# A minibinder against an acidic helix and its neighbouring strand

An isoleucine offers a hydrophobic foothold near the end of a helix rich in aspartate and glutamate. It belongs to the target, a dinitrogenase iron-molybdenum cofactor biosynthesis domain-containing protein from Cyanobacteriota.

Target sequence: MITVRNSIRVAVATKGGGIVNEHFGHAKEFQIYEVNDAQATFLETRQVIPYCKGGYGEQSAMDDILQKLSDCTAVLVLKIGAGAEERLRTAGIEAVQVYDAIETAVLDFYEQWHEINSSTPIQEVQV

Starting binder, a helical protein of 86 residues: SRRPQMRQLLQSFRAFAGREGSYLAAFLALLRWLREQGIISEEEEREEREAAERTGGAPKEIERRFWNLMRQIPSSHFSAIFSFLQ

A model of the two together, with the target as the first chain:
């Protein structure tokens, strides 16, 4: 049996400088990384209508972002509001608030994702 | 893995949650203790508590919140956190 190396795609909101430093609602683009246990590889930049400044209602702007990030496991941002976070979570996208170098942050997310999703977390017993 | 303490922290938290009988209750107890130690503010405790409660206490969601919280805390506190979780 050959085990396929797991990789995920992670979106990043950045103002530049290789740092996660943009607010979700202000982002006009997301950088997309393919991430595994050893490496983070930049794939592309995707343009979006900013959630807070798009000229659409918030629902329409979020639908655009969700479609464009539909292949992503997570989006890493400096800040995000609870409503937007919940909408992303419902679509299967984890929002992570972080201020760090992009490479460090996405590799940390891969470790979190792998550790949580590769084990059975329920050892809890209600008595 | 470049952060072996994070995996150890998560495993310790899982064991703690098992002893507490609930992932949510365990996380709320940790948040209160962190505030009492001055590691997080009262506002940070409240925000994290409310966010955790919105998940309905789902174990994977609580584990994600735990991981992200530990990532924000200076590692100088990890020895005390391990001791609390034991």
């Amino acid at each position: 049996m050959i085990t396929v190396r797991n990789s995920i795609r992670v979106a990043v909101a950045t103002k530049g400088g290789g740092i996660v430093n943009e607010h979700f609602g202000h982002a006009k683009e997301f950088q997309i990384y393919e991430v595994n246990d050893a490496q983070a590889t930049f794939l592309e930049t995707r343009q979006v209508i900013p959630y807070c400044k798009g000229g659409y209602g918030e629902q329409s702007a979020m639908d655009d972002i969700l479609q464009k990030l539909s292949d992503c496991t997570a989006v890493l941002v400096l800040k995000i509001g609870a409503g937007a976070e919940e909408r992303l979570r419902t679509a299967g996208i984890e929002a992570v608030q972080v201020y760090d170098a992009i490479e460090t942050a996405v590799l940390d997310f891969y470790e979190q994702w792998h550790e949580i999703n590769s084990s059975t977390p329920i050892q809890e017993v209600q008595v | 893995s470049r952060r072996p303490q994070m995996r150890q922290l998560l495993q310790s938290f899982r064991a703690f949650a098992g002893r507490e009988g609930s992932y949510l209750a365990a996380f709320l107890a940790l948040l209160r203790w962190l505030r009492e130690q001055g590691i997080i503010s009262e506002e940070e405790e409240r925000e994290e508590r409310e966010a955790a409660e919105r998940t309905g206490g789902a174990p994977k969601e609580i584990e994600r919140r735990f991981w992200n919280l530990m990532r924000q805390i200076p590692s100088s506190h990890f020895s005390a956190i391990f001791s609390f979780l034991q």

Every structure and effect here comes from computational prediction of the interface, not from measurement. Initially, binder helices 1 and 4 meet the target helix from Asp108 to that isoleucine, Ile116, and helix 4 also reaches target Glu94 on a strand. Residues belong to the binder unless marked as the target's.

## Design 1: Leu67 and Ser68

Helix 4 receives leucine in place of Trp67 and serine in place of Asn68. The tryptophan hydrogen-bonds to target Asp108 and lies against target Glu111, Gln112 and Glu115; the asparagine hydrogen-bonds to target Glu94 and Gln112. The pair is predicted to be severely damaging. No reliable pose emerges, and although lost hydrogen bonds may contribute, neither edit can be blamed alone.

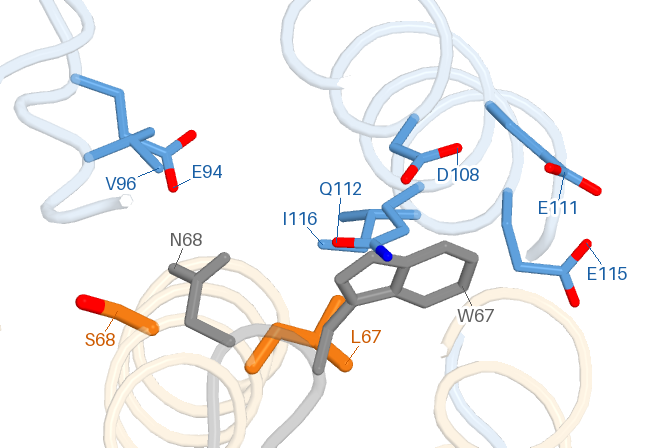
Leucine in place of Trp67 and serine in place of Asn68, with old side chains gray, new ones orange, and target residues, including Glu94, Asp108 and Gln112, blue. Throughout, dashed lines are the polar contacts of just the one model drawn; the text follows the consensus of the predictions, so the two can differ.

## Design 2: Leu16, Pro25 and Leu63

This design has leucine in place of Phe16, proline in place of Ala25 and leucine in place of Glu63. Only Glu63 has a steady partner, target Ile116. The predicted effect is negative. Leu63 keeps that contact, but the binder shifts and Arg14 loses its salt bridge to target Glu115. Proline may distort helix 2.

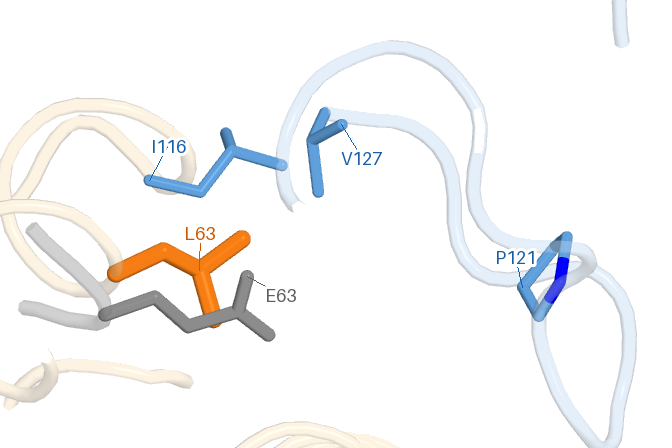
Leucine in place of Glu63, with target Ile116, Pro121 and Val127.

## Design 3: Lys65

Lysine in place of Arg65 alters the helix 4 partner of target Glu85. The edit is predicted to be tolerated, without gain, and is not kept. Lysine preserves the salt bridge, suggesting that either positive group serves.

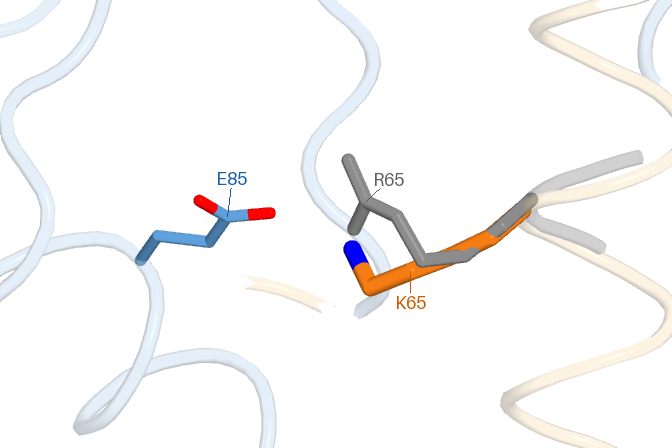
Lysine in place of Arg65, with target Glu85.

## Design 4: Val60

Valine goes in place of Lys60, which rests against target Ile116 from helix 4. Predicted binding is essentially unchanged, so lysine stays. Valine touches the same isoleucine, and its hydrocarbon probably substitutes for the lysine stem.

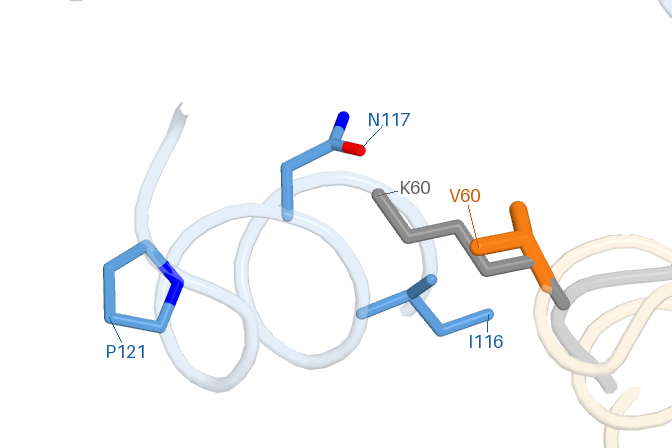
Valine in place of Lys60, with target Ile116, Asn117 and Pro121.

## Design 5: Tyr3 and Tyr72

Tyrosine appears in place of both Arg3, which grazes target Asp108 and Glu111 from the N-terminal loop, and Gln72, which grazes target Gln97 from helix 4. Together they are predicted to diminish binding. Tyr3 lies against both acids, Tyr72 has no steady partner, and Arg7 and Leu10 lose packing contacts. A neutral ring may suit this acidic patch less than arginine does.

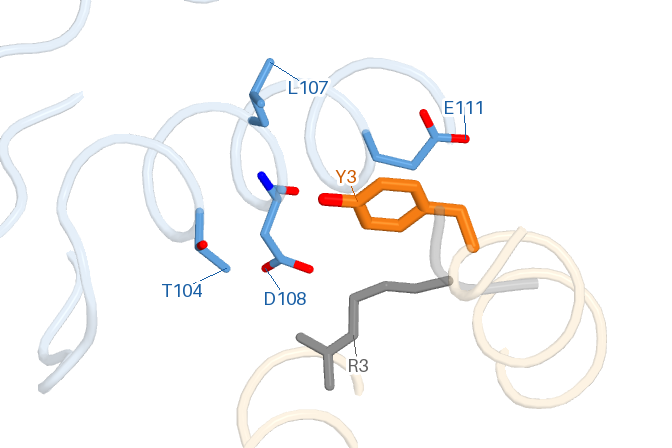
Tyrosine in place of Arg3, with target Asp108 and Glu111.

## Design 6: Ala18, Ala67 and Arg72

The edits are alanine in place of Gly18, alanine in place of Trp67 and arginine in place of Gln72. Gly18 lacks a steady partner, Trp67 covers the target's acidic helix, and Gln72 skims target Gln97. The combination is predicted to boost binding and becomes the best design so far, carrying all three edits forward.

Ala18 in helix 1 meets target Ile122, Ala67 target Gln112, and Arg72 target Gln97. Leu10, Pro59 and Arg71 gain contacts with target Ile116, Pro121 and Val96, respectively. This wider nonpolar contact may outweigh the polar bonds lost at positions 64, 67 and 68. The tryptophan appears dispensable in this setting.

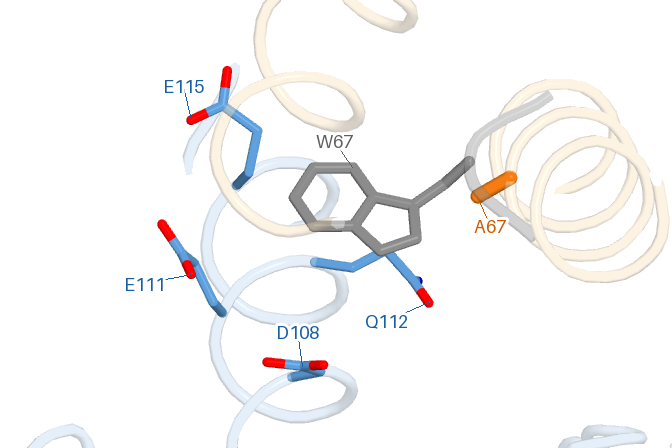
Alanine in place of Trp67, with target Asp108, Glu111, Gln112 and Glu115.

## Design 7: Leu63 and Lys72

Helix 4 takes leucine in place of Glu63, which touches target Ile116, and lysine in place of Arg72, which touches target Gln97. The predicted effect is negative. Leu63 retains its contact, but Lys72 scarcely reaches its partner and Pro59 leaves target Pro121. Arginine's broad, flat tip may cover the glutamine better, though leucine could share the blame.

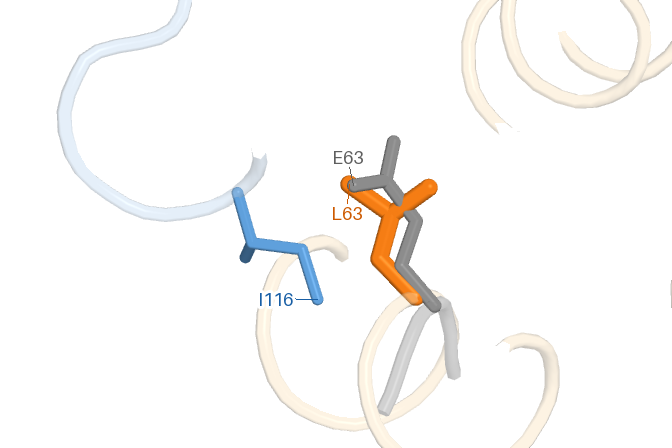
Leucine in place of Glu63, with target Ile116.

## Design 8: Val23, Gln61 and Asn64

Valine in place of Tyr23 accompanies glutamine in place of Glu61 and asparagine in place of Arg64. Tyr23 brushes target Pro121 and Ile122 from helix 2. On helix 4, Glu61 brushes target Arg89, while Arg64 lies along target Glu94 and hydrogen-bonds to target Asn117. The set is predicted to be damaging.

Gln61 and Asn64 hydrogen-bond to target Arg89 and Gln112, respectively, but Val23 makes no steady contact and packing against target Pro121 and Val96 is lost. The new bonds apparently do not compensate.

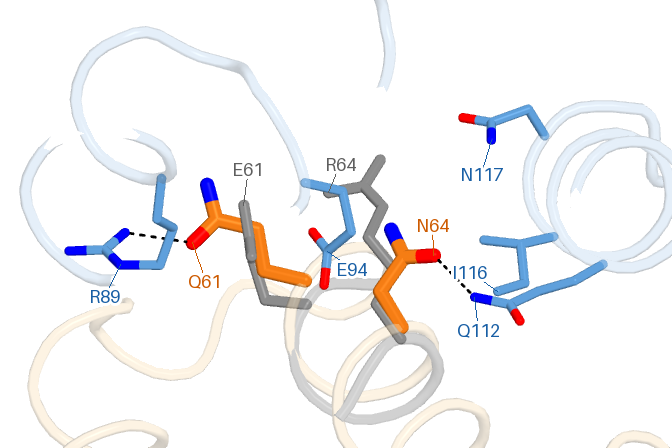
Asparagine in place of Arg64 and glutamine in place of Glu61, with target Arg89, Glu94, Gln112 and Asn117.

## Design 9: Asp2, His14 and Leu61

Here aspartate stands in place of Arg2, histidine in place of Arg14 and leucine in place of Glu61. Arg2 and Glu61 lightly touch target Asp108 and Arg89, respectively. From helix 1, Arg14 bonds to target Glu115 and Ser119 and rests on target Ile122. Predicted binding diminishes sharply, leaving no dependable pose. Shorter, mostly neutral histidine probably cannot sustain those bonds, and the acidic surface may repel Asp2.

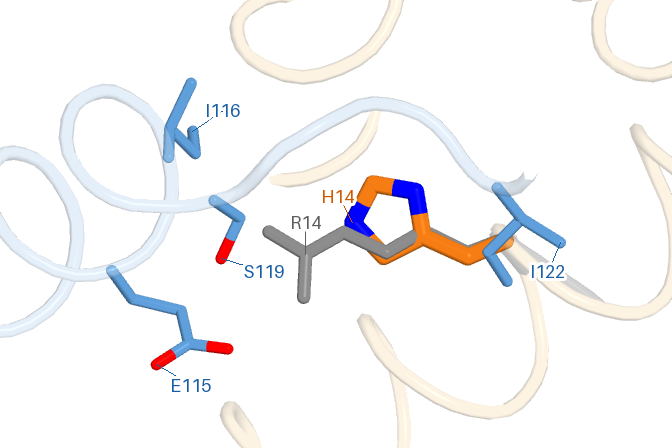
Histidine in place of Arg14, overlaid on the earlier design's pose, with target Glu115, Ser119 and Ile122.

## Design 10: Gln1

Glutamine in place of Ser1 changes the terminal residue, which hydrogen-bonds to target Asp108. This edit is predicted to diminish binding. Gln1 finds no lasting partner, and Pro59 parts from target Pro121. A short side chain may position the terminal hydrogen bond better.

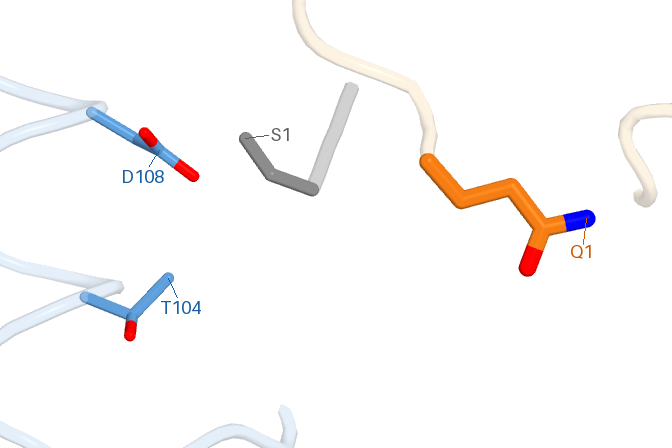
Glutamine in place of Ser1, with target Thr104 and Asp108.

## Design 11: Leu3, Lys54 and Arg60

This design has leucine in place of Arg3, lysine in place of Arg54 on helix 3, and arginine in place of Lys60. The original arginines form salt bridges with target Asp108 and Glu86, respectively, and Lys60 touches target Ile116. The predicted effect is negative. Arg60 spreads over the target from Ile116 to Ile122, adding backbone hydrogen bonds, but both salt bridges disappear, which plausibly costs more.

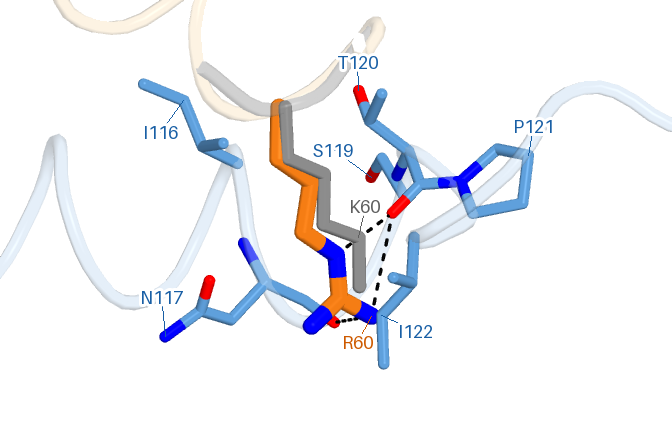
Arginine in place of Lys60, with target Ile116, Asn117, Thr120, Pro121 and Ile122.

## Design 12: Val55, Asp61 and Arg68

Valine in place of Thr55 on helix 3 joins aspartate in place of Glu61 and arginine in place of Asn68. Thr55 and Glu61 skim target Arg89, and Asn68 hydrogen-bonds to target Glu94. The edits are predicted to be highly damaging, and the binder cannot be placed with confidence. As in design 1, Asn68 is among the residues replaced, hinting that its compact amide matters.

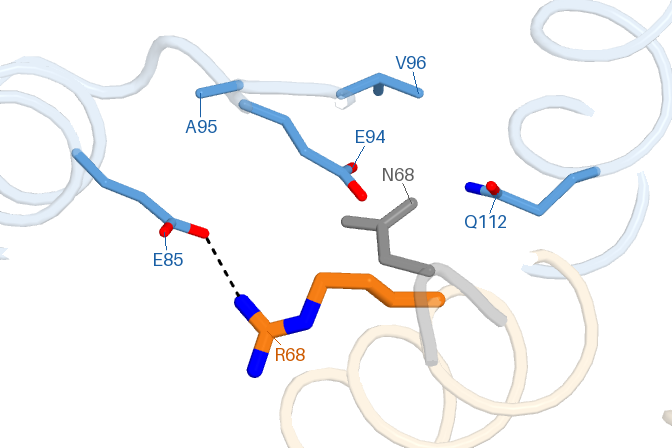
Arginine in place of Asn68, with target Glu94, Val96 and Gln112.

## Design 13: Ala6 and Val44

Alanine goes in place of Met6 on helix 1, and valine in place of Glu44 on helix 3. Neither original residue steadily touches the target. The predicted effect is positive, and both edits enter the best design so far. Ala6 just reaches target Gln112, Val44 has no steady partner, Asn68 gains target Val96 and Leu10 loses target Ile116. These contacts do not clearly explain the gain.

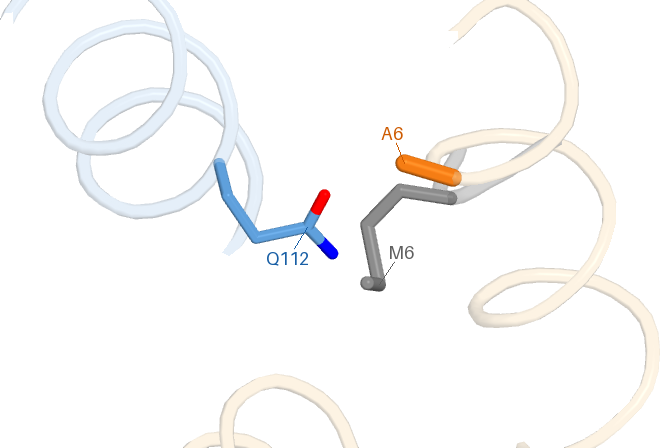
Alanine in place of Met6, with target Gln112.

## Design 14: Asp59 and Ser64

Helix 4 receives aspartate in place of Pro59, by now without a steady partner, and serine in place of Arg64, which contacts target Glu94, Ile116 and Asn117. The pair is predicted to diminish binding. Asp59 remains unengaged and Ser64 makes only glancing contacts, suggesting, with design 8, that position 64 needs reach.

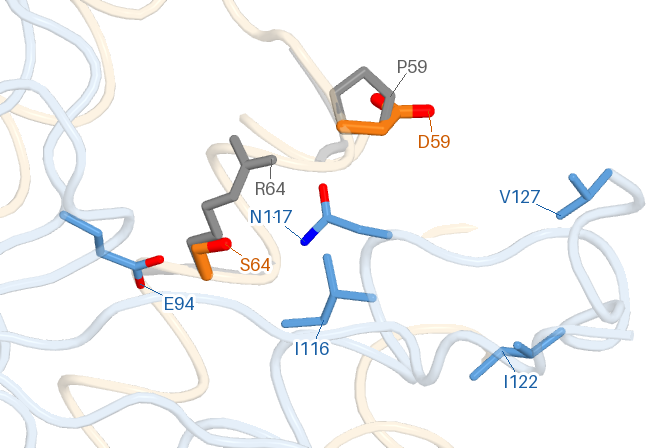
Serine in place of Arg64 and aspartate in place of Pro59, with target Glu94, Ile116 and Asn117.

## Design 15: His6

Histidine goes in place of Ala6, which lightly touches target Gln112. The edit is predicted to be advantageous and is kept. His6 rests against and hydrogen-bonds to target Asp108, while its backbone bonds to target Gln112. Arg3 gains a salt bridge to target Asp100, and Arg7 switches from target Glu115 to target Glu111. The polar ring probably helps seat the binder's N-terminal end.

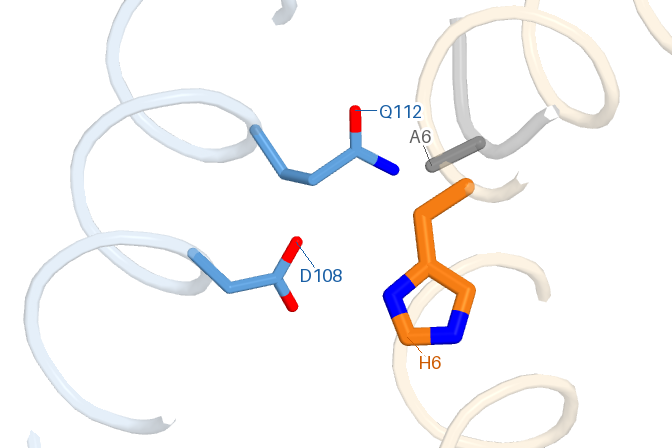
Histidine in place of Ala6, with target Asp108 and Gln112.

## Design 16: Tyr2, Phe10 and Met60

The edits are tyrosine in place of Arg2, phenylalanine in place of Leu10 and methionine in place of Lys60. Arg2 now pairs with target Glu103 and lies across target Thr104 and Leu107. Leu10 and Lys60 touch target Ile116, and Lys60 also bonds to the backbone of target Asn117. The predicted effect is strongly negative.

Phe10 and Met60 still lie against the target, but Tyr2 disengages, and Ser1 and Arg3 lose their bonds to target Glu111 and Asp100. A loosened N-terminal loop is a plausible cause.

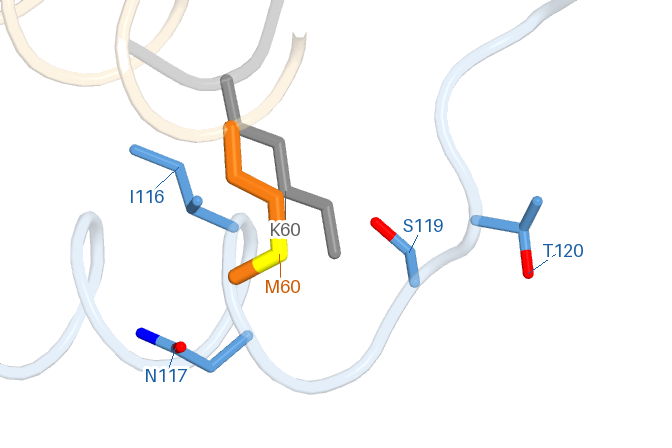
Methionine in place of Lys60, with target Ile116 and Asn117.

## What this target wants from a binder

Design 15 is the best overall, with predicted binding far better than at the start. It carries His6, Ala18, Val44, Ala67 and Arg72.

Final sequence: SRRPQHRQLLQSFRAFAAREGSYLAAFLALLRWLREQGIISEEVEREEREAAERTGGAPKEIERRFANLMRRIPSSHFSAIFSFLQ

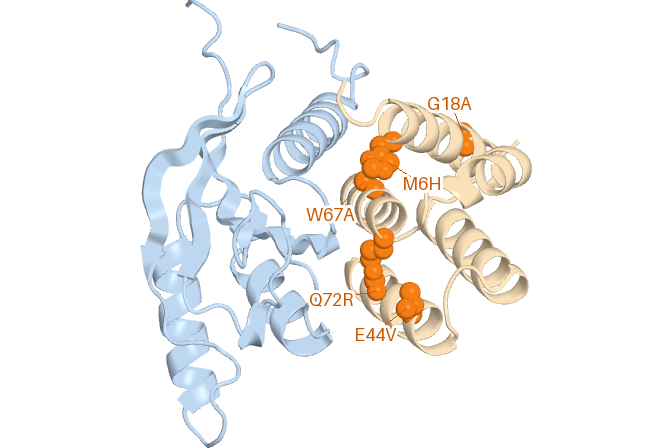
The whole final complex, with the target pale blue, the binder pale orange and side chains that differ from the start as orange spheres.

The predictions favor long, positive side chains facing the target's acids: Arg2, Arg3, Arg7, Arg14, Arg54, Arg65 and Arg71 pair with target Glu103, Asp100, Glu111, Glu115, Glu86, Glu85 and Asp108, respectively. Target Ile116 takes hydrocarbon contact from Leu10 and the stems of Lys60, Glu63 and Arg64, while Asn68 and Arg72 meet the target strand.

Single edits support histidine at position 6 and serine at position 1, and allow lysine at 65 and valine at 60 in the starting binder. Combined edits suggest, less directly, that alanine suffices at 67, and argue against replacing Asn68, shortening Arg14 or Arg64, putting leucine at 63, or stripping positive charge from the N-terminal loop. Extra packing is not favored when it comes at the cost of these polar anchors.